The target is a carboxypeptidase regulatory-like domain-containing protein from Bacteroidota.

Target sequence: MRKMRTLTIILTLATLATFTSCDCVQNVTGTVIDEQTEQPIQNAHVQKENKENDQADTDDKGNFEIMSISGGIFGCPPMTIIVSKEGYESKTLEIDNAQHETIKLQKIE

Starting nanobody, numbered sequentially rather than by an antibody scheme: QVQLVESGGGLVQVGGSLRLSCVVSGSFSSLNVVGWYRQAPGKRREMVADIISTGYTNYAGSVKGRFTISRDNAKKTSYLQMNNVKPEDTGVYYCRLLTLDSYWGQGTQVTVSS

Structure prediction before any mutation:
């Protein structure tokens, strides 16, 4: 008896997801700096979490831009990125779409 | 399933022109972005131009006015028209298809000589 209700709920959720699935273009920018010196970190690697092909490296001013496509029900969701550079602790953070973030990395040791 | 094949790279003289092509095979969403990126030796891979499936385009400042990106959705092909090329345009040019997944081509070498 209760298995029929569970199956109905699953079918309903699948239908809602199909009906409301909307893709959007995410565009996020930022500047990566050394937390102590506040100097820009060139060639830091920035990637979208769980989508490694959506990546960028920082330029000589520490700047990056990542464009991705995501599904969203109510607008474009924030992007979760992983920022890394040899000699620094990696940092994972969420950036709202169309926002610019200054990201501070801590040196190891 | 999705595959990108770049072509049209090669040697071009300073001030000359070259046209790169990217043919995309397989099935992918109607909302997508096709981009061209380049990487010179010892430098990071950088965006050159992109075009959203709706037709909206973006260009890096260093190429604006010299390069033109276009796409033919029926042929699943993107083009990068490179005019008035400069030595700093030398590098490997990669095609990128951005969907919910992201795909890269193998790259095609462009060398600008005087």

All structures and effects on binding described here are computed predictions, not measurements.

Is it true that tryosine in place of the binder's Arg96, in CDR3, would leave predicted binding unaffected? The starting design has no reliable pose on the target, so the arginine has no known partner.

Result: No, predicted binding drops. The mutant's placement is also uncertain, so contacts cannot explain the loss.

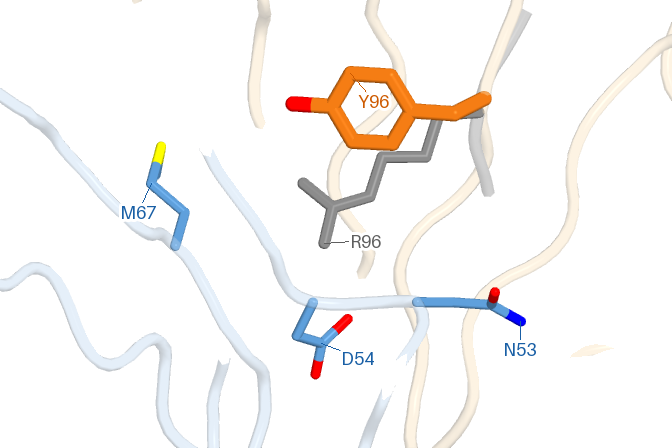
Tyrosine in place of Arg96, with the old side chain gray, the new one orange, and target Asn53, Asp54 and Met67 blue. These views use one predicted model apiece and draw its polar contacts as dashes; the text follows the consensus of the predictions, so the two can differ.

Does glutamate in place of Ser29, a CDR1 residue with no established contacts, improve predicted binding, or is it a liability?

Result: Neither; it is predicted to be about neutral. The glutamate finds no lasting partner on the target, and the starting design stays.

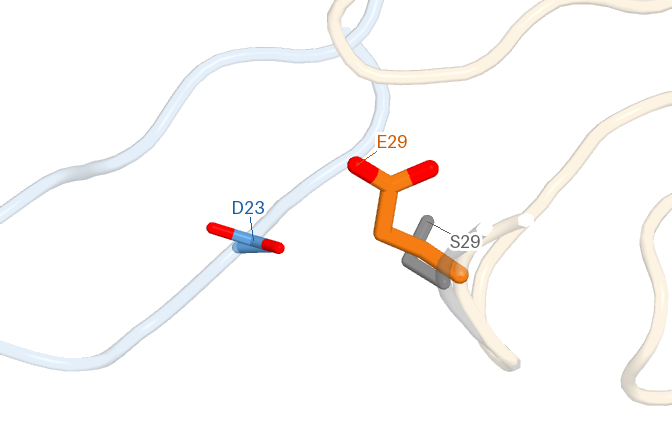
Glutamate in place of Ser29, with target Asp23.

Tryptophan in place of Leu100, in the still unplaced CDR3: keep or toss?

Result: Either, as predicted binding hardly moves. The large ring does not settle the pose, and the change is not carried forward.

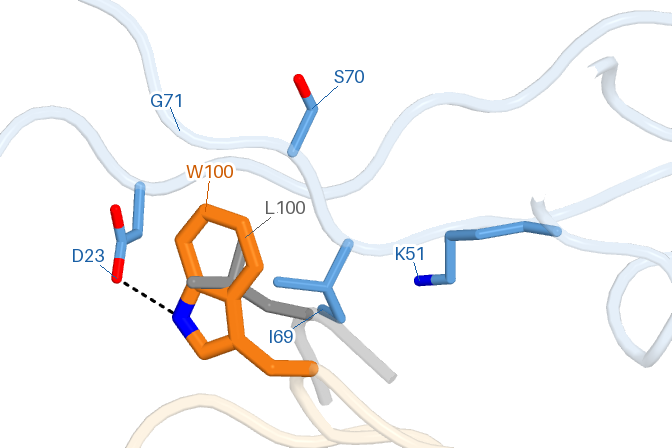
Tryptophan in place of Leu100, with target Asp23, Lys51, Ile69, Ser70 and Gly71.

If a mutant had histidine in place of Leu31 in CDR1, with phenylalanine in place of Leu98 and glutamate in place of Asp101 in CDR3, would it be expected to lose grip? None of the old residues has a defined contact.

Result: Yes, its predicted grip loosens. The pose remains uncertain, and no single change can be blamed.

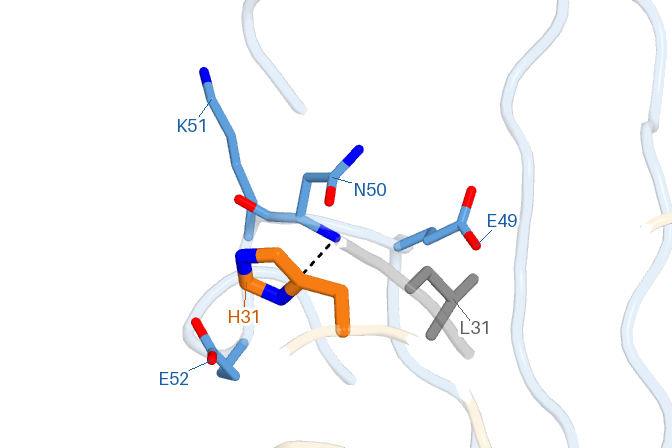
Histidine in place of Leu31, the old binder laid onto the new pose, with target Glu49, Asn50, Lys51 and Glu52.

What are phenylalanine in place of Ser29, glutamate in place of Leu98 and glycine in place of Ser102 likely to do together? These CDR1 and CDR3 positions have no known partners either.

Result: Likely diminish binding, the prediction says. No dependable interface emerges to show why.

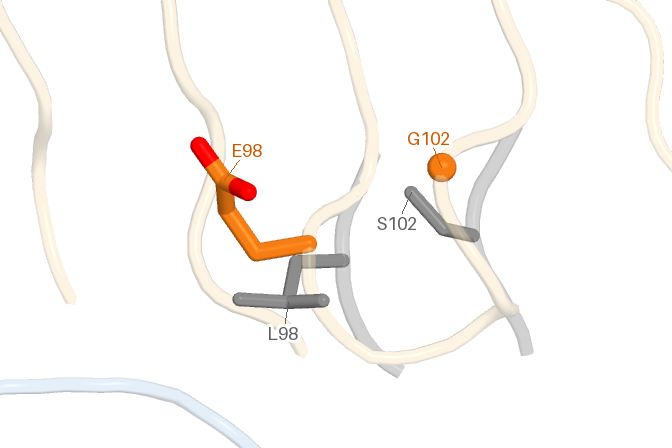
Glutamate in place of Leu98 and glycine in place of Ser102, the old binder laid onto the new pose, with no target residue near enough to draw.

Does phenylalanine in place of Val33, another CDR1 residue without assigned contacts, damage predicted binding?

Result: It does; predicted binding suffers. Trading a compact side chain for an aromatic ring leaves the placement unresolved.

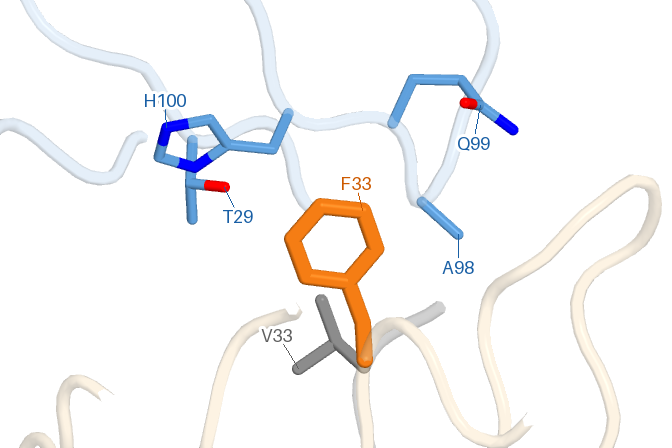
Phenylalanine in place of Val33, the old binder laid onto the new pose, with target Thr29, Ala98, Gln99 and His100.

Would phenylalanine in place of Ser29, this time alone, leave predicted binding unaffected?

Result: No, predicted binding falls, again without a trustworthy pose. This change is unfavorable even without its earlier companions.

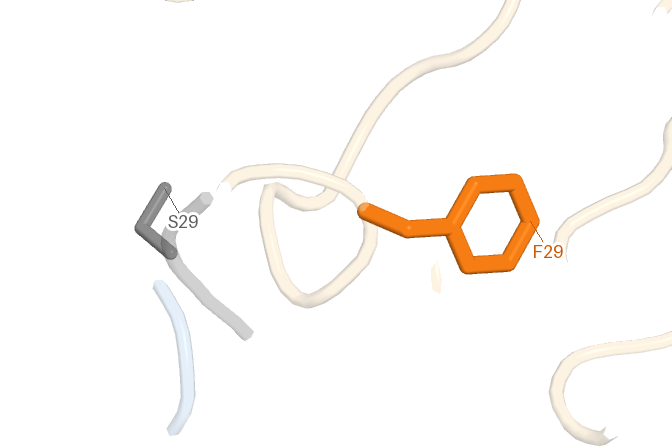
Phenylalanine in place of Ser29, the old binder laid onto the new pose, with no target residue near enough to draw.

Is proline in place of Arg96, at the base of CDR3, a predicted improvement or a liability?

Result: It is a predicted liability. Proline removes the charge and restricts the backbone, but the uncertain pose cannot tell us whether either matters.

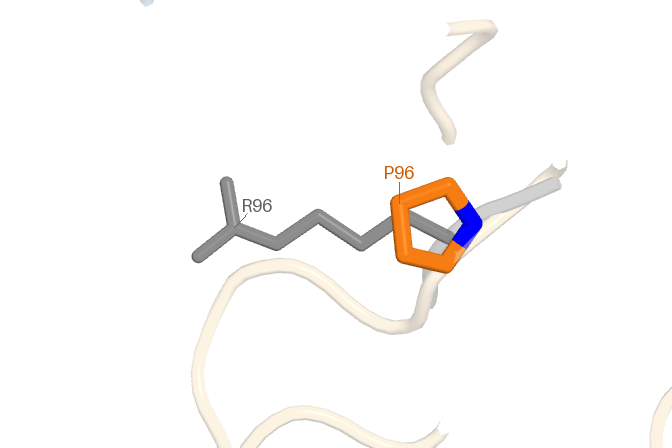
Proline in place of Arg96, the old binder laid onto the new pose, with no target residue near enough to draw.

Aspartate in place of Arg96, reversing its charge: keep or toss?

Result: Toss; predicted binding worsens and the pose stays unsettled. Aromatic, cyclic and acidic replacements have all fared worse, which suggests that the arginine itself is useful.

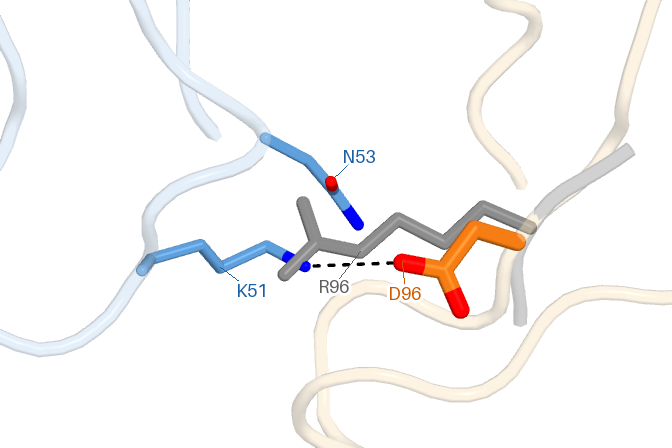
Aspartate in place of Arg96, the old binder laid onto the new pose, with target Lys51 and Asn53.

With valine in place of Leu31, a CDR1 residue with no defined partner, would the nanobody be expected to lose grip?

Result: No, its predicted grip tightens greatly, and this mutant becomes the best design so far. A credible pose appears, with Val31 resting against target Asp23 and Cys24. The shorter, branched side chain may fit this strand more snugly than leucine, or may help shape the loop.

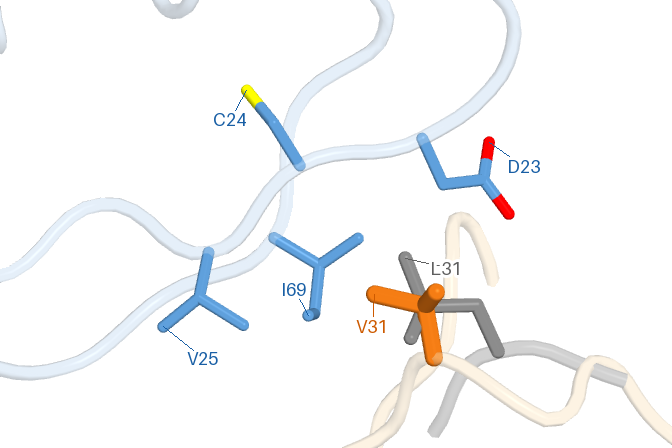
Valine in place of Leu31, with target Asp23, Cys24, Val25 and Ile69.

What is threonine in place of Ser29 likely to do to this new design? The serine only grazes target Asp23.

Result: Likely diminish binding sharply, as modelled; the reliable pose is lost. So faint a contact does not explain this. Threonine's extra methyl group may disturb the shape of CDR1, and Ser29 stays.

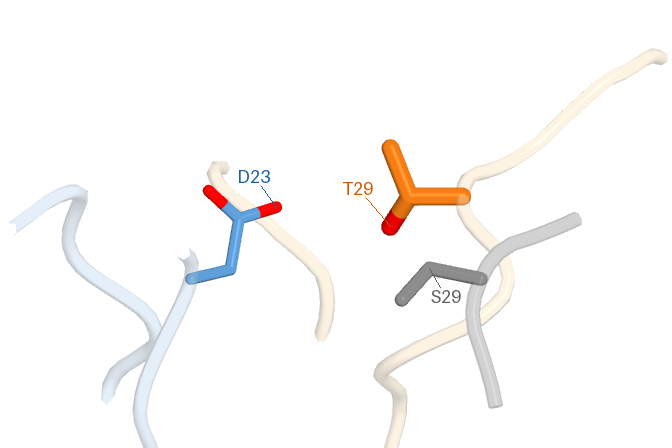
Threonine in place of Ser29, with target Asp23.

Does isoleucine in place of Val33 damage predicted binding? In the best design so far, this valine lies against target Ile69.

Result: It doesn't; predicted binding improves greatly, and Ile33 joins Val31 in the best design so far. It reaches target Met67 and Ser68 as well as Ile69, and the binder's Asn58 also settles against Met67. One extra carbon probably covers this largely hydrophobic strand more fully. Phenylalanine's poor showing, though in the starting design, hints that shape matters along with size.

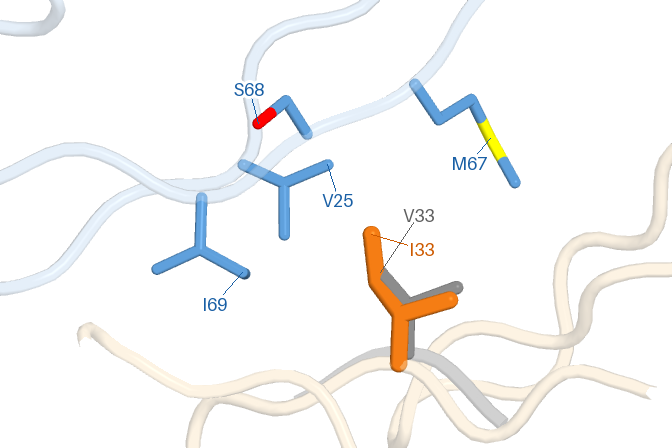
Isoleucine in place of Val33, with target Val25, Met67, Ser68 and Ile69.

Is it true that lysine in place of Asn58 would leave predicted binding unaffected? This CDR2 asparagine hydrogen-bonds to the backbone of target Glu65 and lies against Glu65 and Met67.

Result: No, predicted binding drops, so Asn58 stays. Lysine keeps the same contacts, the binder's Leu100 gains a backbone hydrogen bond to target Lys51, and its Glu46 no longer sits close to the like-charged target Asp57. None of this explains the drop, but a positive charge near Glu65 is evidently no automatic gain.

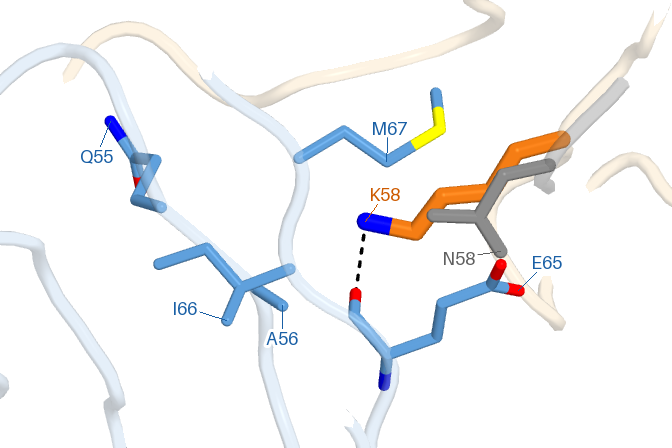
Lysine in place of Asn58, with target Gln55, Ala56, Glu65, Ile66 and Met67.

Do tyrosine in place of Asn32, leucine in place of Tyr56 and tyrosine in place of Arg96 together improve predicted binding, or are they a liability? Asn32 in CDR1 brushes target Ile69. Tyr56 in CDR2 hydrogen-bonds to target Glu65 and leans on Glu65 and Met67. Arg96 forms a salt bridge with target Asp54, lies against target Asn53 and hydrogen-bonds to its backbone.

Result: They are a severe predicted liability, and the mutant has no dependable pose. Leucine cannot supply Tyr56's hydrogen bond, nor tyrosine Arg96's salt bridge. Either loss could contribute, though their shares cannot be separated.

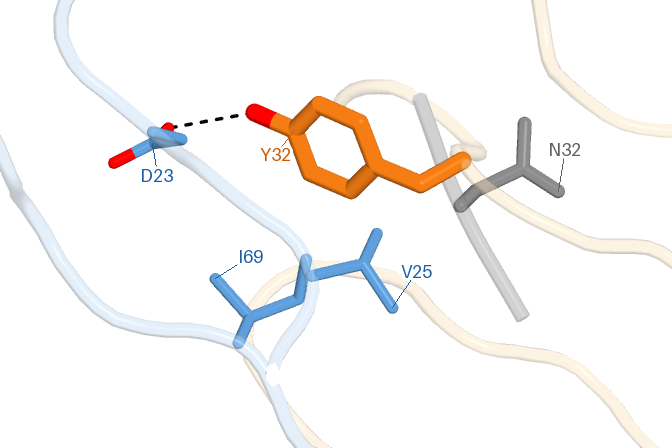
Tyrosine in place of Asn32, with target Asp23, Val25 and Ile69.

Arginine in place of Ser29, phenylalanine in place of Val34 and arginine in place of Tyr56: keep or toss? Ser29 skims target Asp23, Val34 in CDR1 has no steady contact, and Tyr56 holds target Glu65 and Met67.

Result: Toss; predicted binding worsens. Arg29 forms a salt bridge with target Asp23 and Arg56 another with Glu65, while Phe34 stays out of contact. However, neither position 56 nor the binder's Asn58 now rests on Met67. Exposed salt bridges compete with water and may not repay that lost packing, although the combined changes leave the cause open.

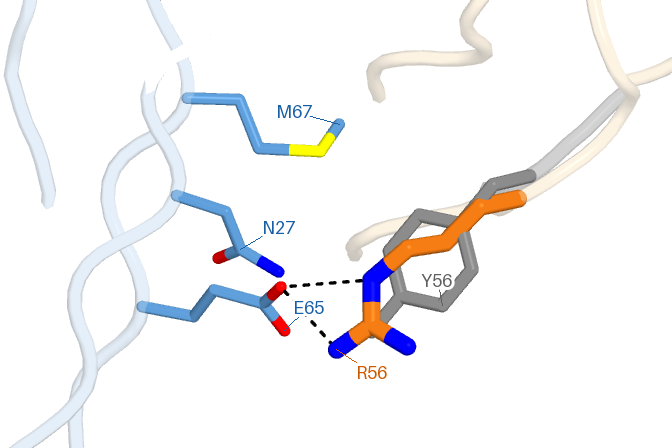
Arginine in place of Tyr56, with target Asn27, Glu65 and Met67.

Would a mutant with methionine in place of Val34, alanine in place of Thr57 and glutamate in place of Leu98 be expected to lose grip? Neither Val34 nor Thr57, in CDR2, steadily touches the target, while Leu98 sits against target Ser68 and Ile69.

Result: No, its predicted grip tightens, and all three changes enter the best design so far. Glu98 still lies on Ile69, hydrogen-bonds to Ser68, and meets target Lys51 through packing and a salt bridge, at the price of sitting near the like-charged target Asp54. The binder's Thr99 gains a backbone hydrogen bond to Lys51 and its Leu100 gains packing on Ile69, while its Asp50 and Asn58 lose packing on Met67.

Glutamate plausibly suits this spot because its carbon stem can touch Ile69 while its tip reaches polar partners. Still, Met34 and Ala57 could act indirectly despite making no steady contact, and Glu98 appeared earlier in a mutant that fared worse, so it cannot take sole credit.

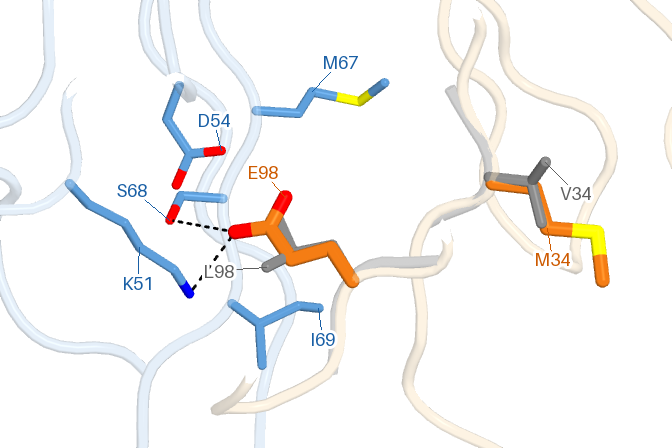
Glutamate in place of Leu98 and methionine in place of Val34, with target Lys51, Asp54, Met67, Ser68 and Ile69.

What are tyrosine in place of Asn32, arginine in place of Tyr56 and isoleucine in place of Leu100 likely to do? Asn32 lightly touches target Ile69, Tyr56 holds target Glu65 and Met67, and Leu100 covers target Asp23, Ile69 and Ser70.

Result: Likely diminish binding, by the prediction, so they are dropped. Tyr32 adds no real contact, and Ile100 keeps leucine's partners while adding a backbone hydrogen bond to target Lys51. Arg56 again pairs with Glu65 but gives up Met67. In the binder's framework, Met47 gains contact with target Gln55, and Arg44 loses its salt bridge with target Asp57. Losing the tyrosine ring is a recurring suspect, though never tested alone.

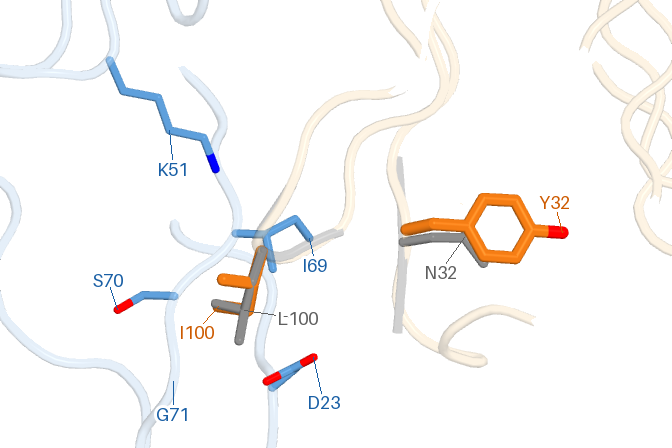
Isoleucine in place of Leu100 and tyrosine in place of Asn32, with target Asp23, Lys51, Ile69, Ser70 and Gly71.

Does phenylalanine in place of Ser102, a CDR3 residue that just reaches target Lys51, damage predicted binding?

Result: It does; predicted binding suffers badly, and Ser102 stays. The ring presses on target Lys51, Asn53 and Asp54, and the pose shifts. The binder's Tyr37 and Arg96 lose their packing on Asn53, and its Arg45 loses a backbone hydrogen bond to target Gln55. The bulky group probably wedges into this polar loop and displaces more useful contacts.

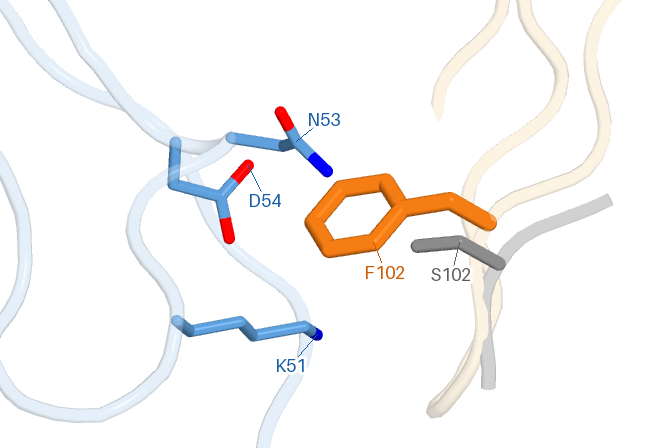
Phenylalanine in place of Ser102, with target Lys51, Asn53 and Asp54.

Would glycine in place of Asp50, leucine in place of Tyr56 and methionine in place of Leu100 leave predicted binding unaffected? Asp50 in CDR2 grazes target Met67, Tyr56 holds target Glu65 and Met67, and Leu100 covers target Asp23, Ile69 and Ser70.

Result: No, predicted binding drops. Gly50 still grazes Met67 and Met100 extends to target Gly71, but Leu56 only skims target Asn27, Glu65 and Met67. The binder's Met47 gains contacts with target Gln55 and Ala56. Meanwhile its Arg44 loses the salt bridge to target Asp57, Arg45 the backbone bond to Gln55, and Glu98 its packing on target Lys51. These scattered losses probably outweigh the gains, with no single change isolated.

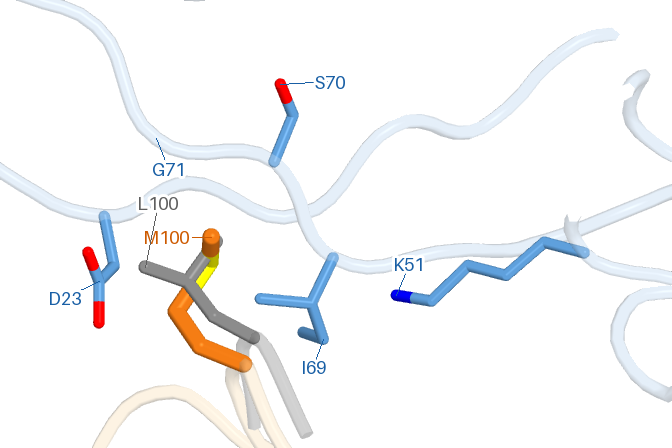
Methionine in place of Leu100, with target Asp23, Lys51, Ile69, Ser70 and Gly71.

The best design overall carries Val31, Ile33, Met34, Ala57 and Glu98. It has a confidently modelled interface and is predicted to bind far better than the starting nanobody.

Final sequence: QVQLVESGGGLVQVGGSLRLSCVVSGSFSSVNIMGWYRQAPGKRREMVADIISTGYANYAGSVKGRFTISRDNAKKTSYLQMNNVKPEDTGVYYCRLETLDSYWGQGTQVTVSS

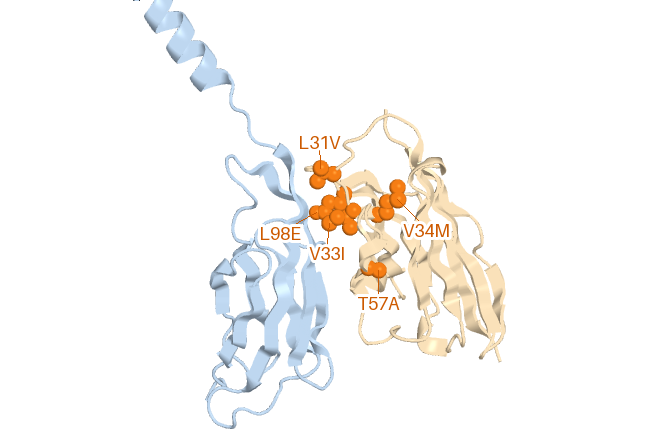
The final complex, with the target pale blue, the binder pale orange, and side chains that differ from the start as orange spheres.

On the target's strands, the predictions favor modest, branched hydrophobic side chains: binder Val31 against Asp23 and Cys24, and binder Ile33 across Met67, Ser68 and Ile69. These are the clearest gains, each shown by a single change. The binder's Ile52 adds cover on target Val25 and Met67, and its Leu100 on Asp23, Ile69 and Ser70. At target Glu65, the predictions favor keeping binder Tyr56 and Asn58, which combine packing with hydrogen bonds.

Around the target's loop, they favor matched charges: binder Arg96 with Asp54 and, less certainly, binder Glu98 with Lys51, backed by the backbone of Thr99. The framework takes part too, with Tyr37 and Trp104 on target Asn53, Arg44 on target His45 and Asp57, and the backbone of Arg45 on target Gln55.

The predictions argue against aromatic bulk at binder positions 33 and 102, replacing Arg96, and disturbing Ser29, where even threonine is costly. They also discourage trading established packing for new salt bridges, since added contacts seem to help only when the rest of the interface holds.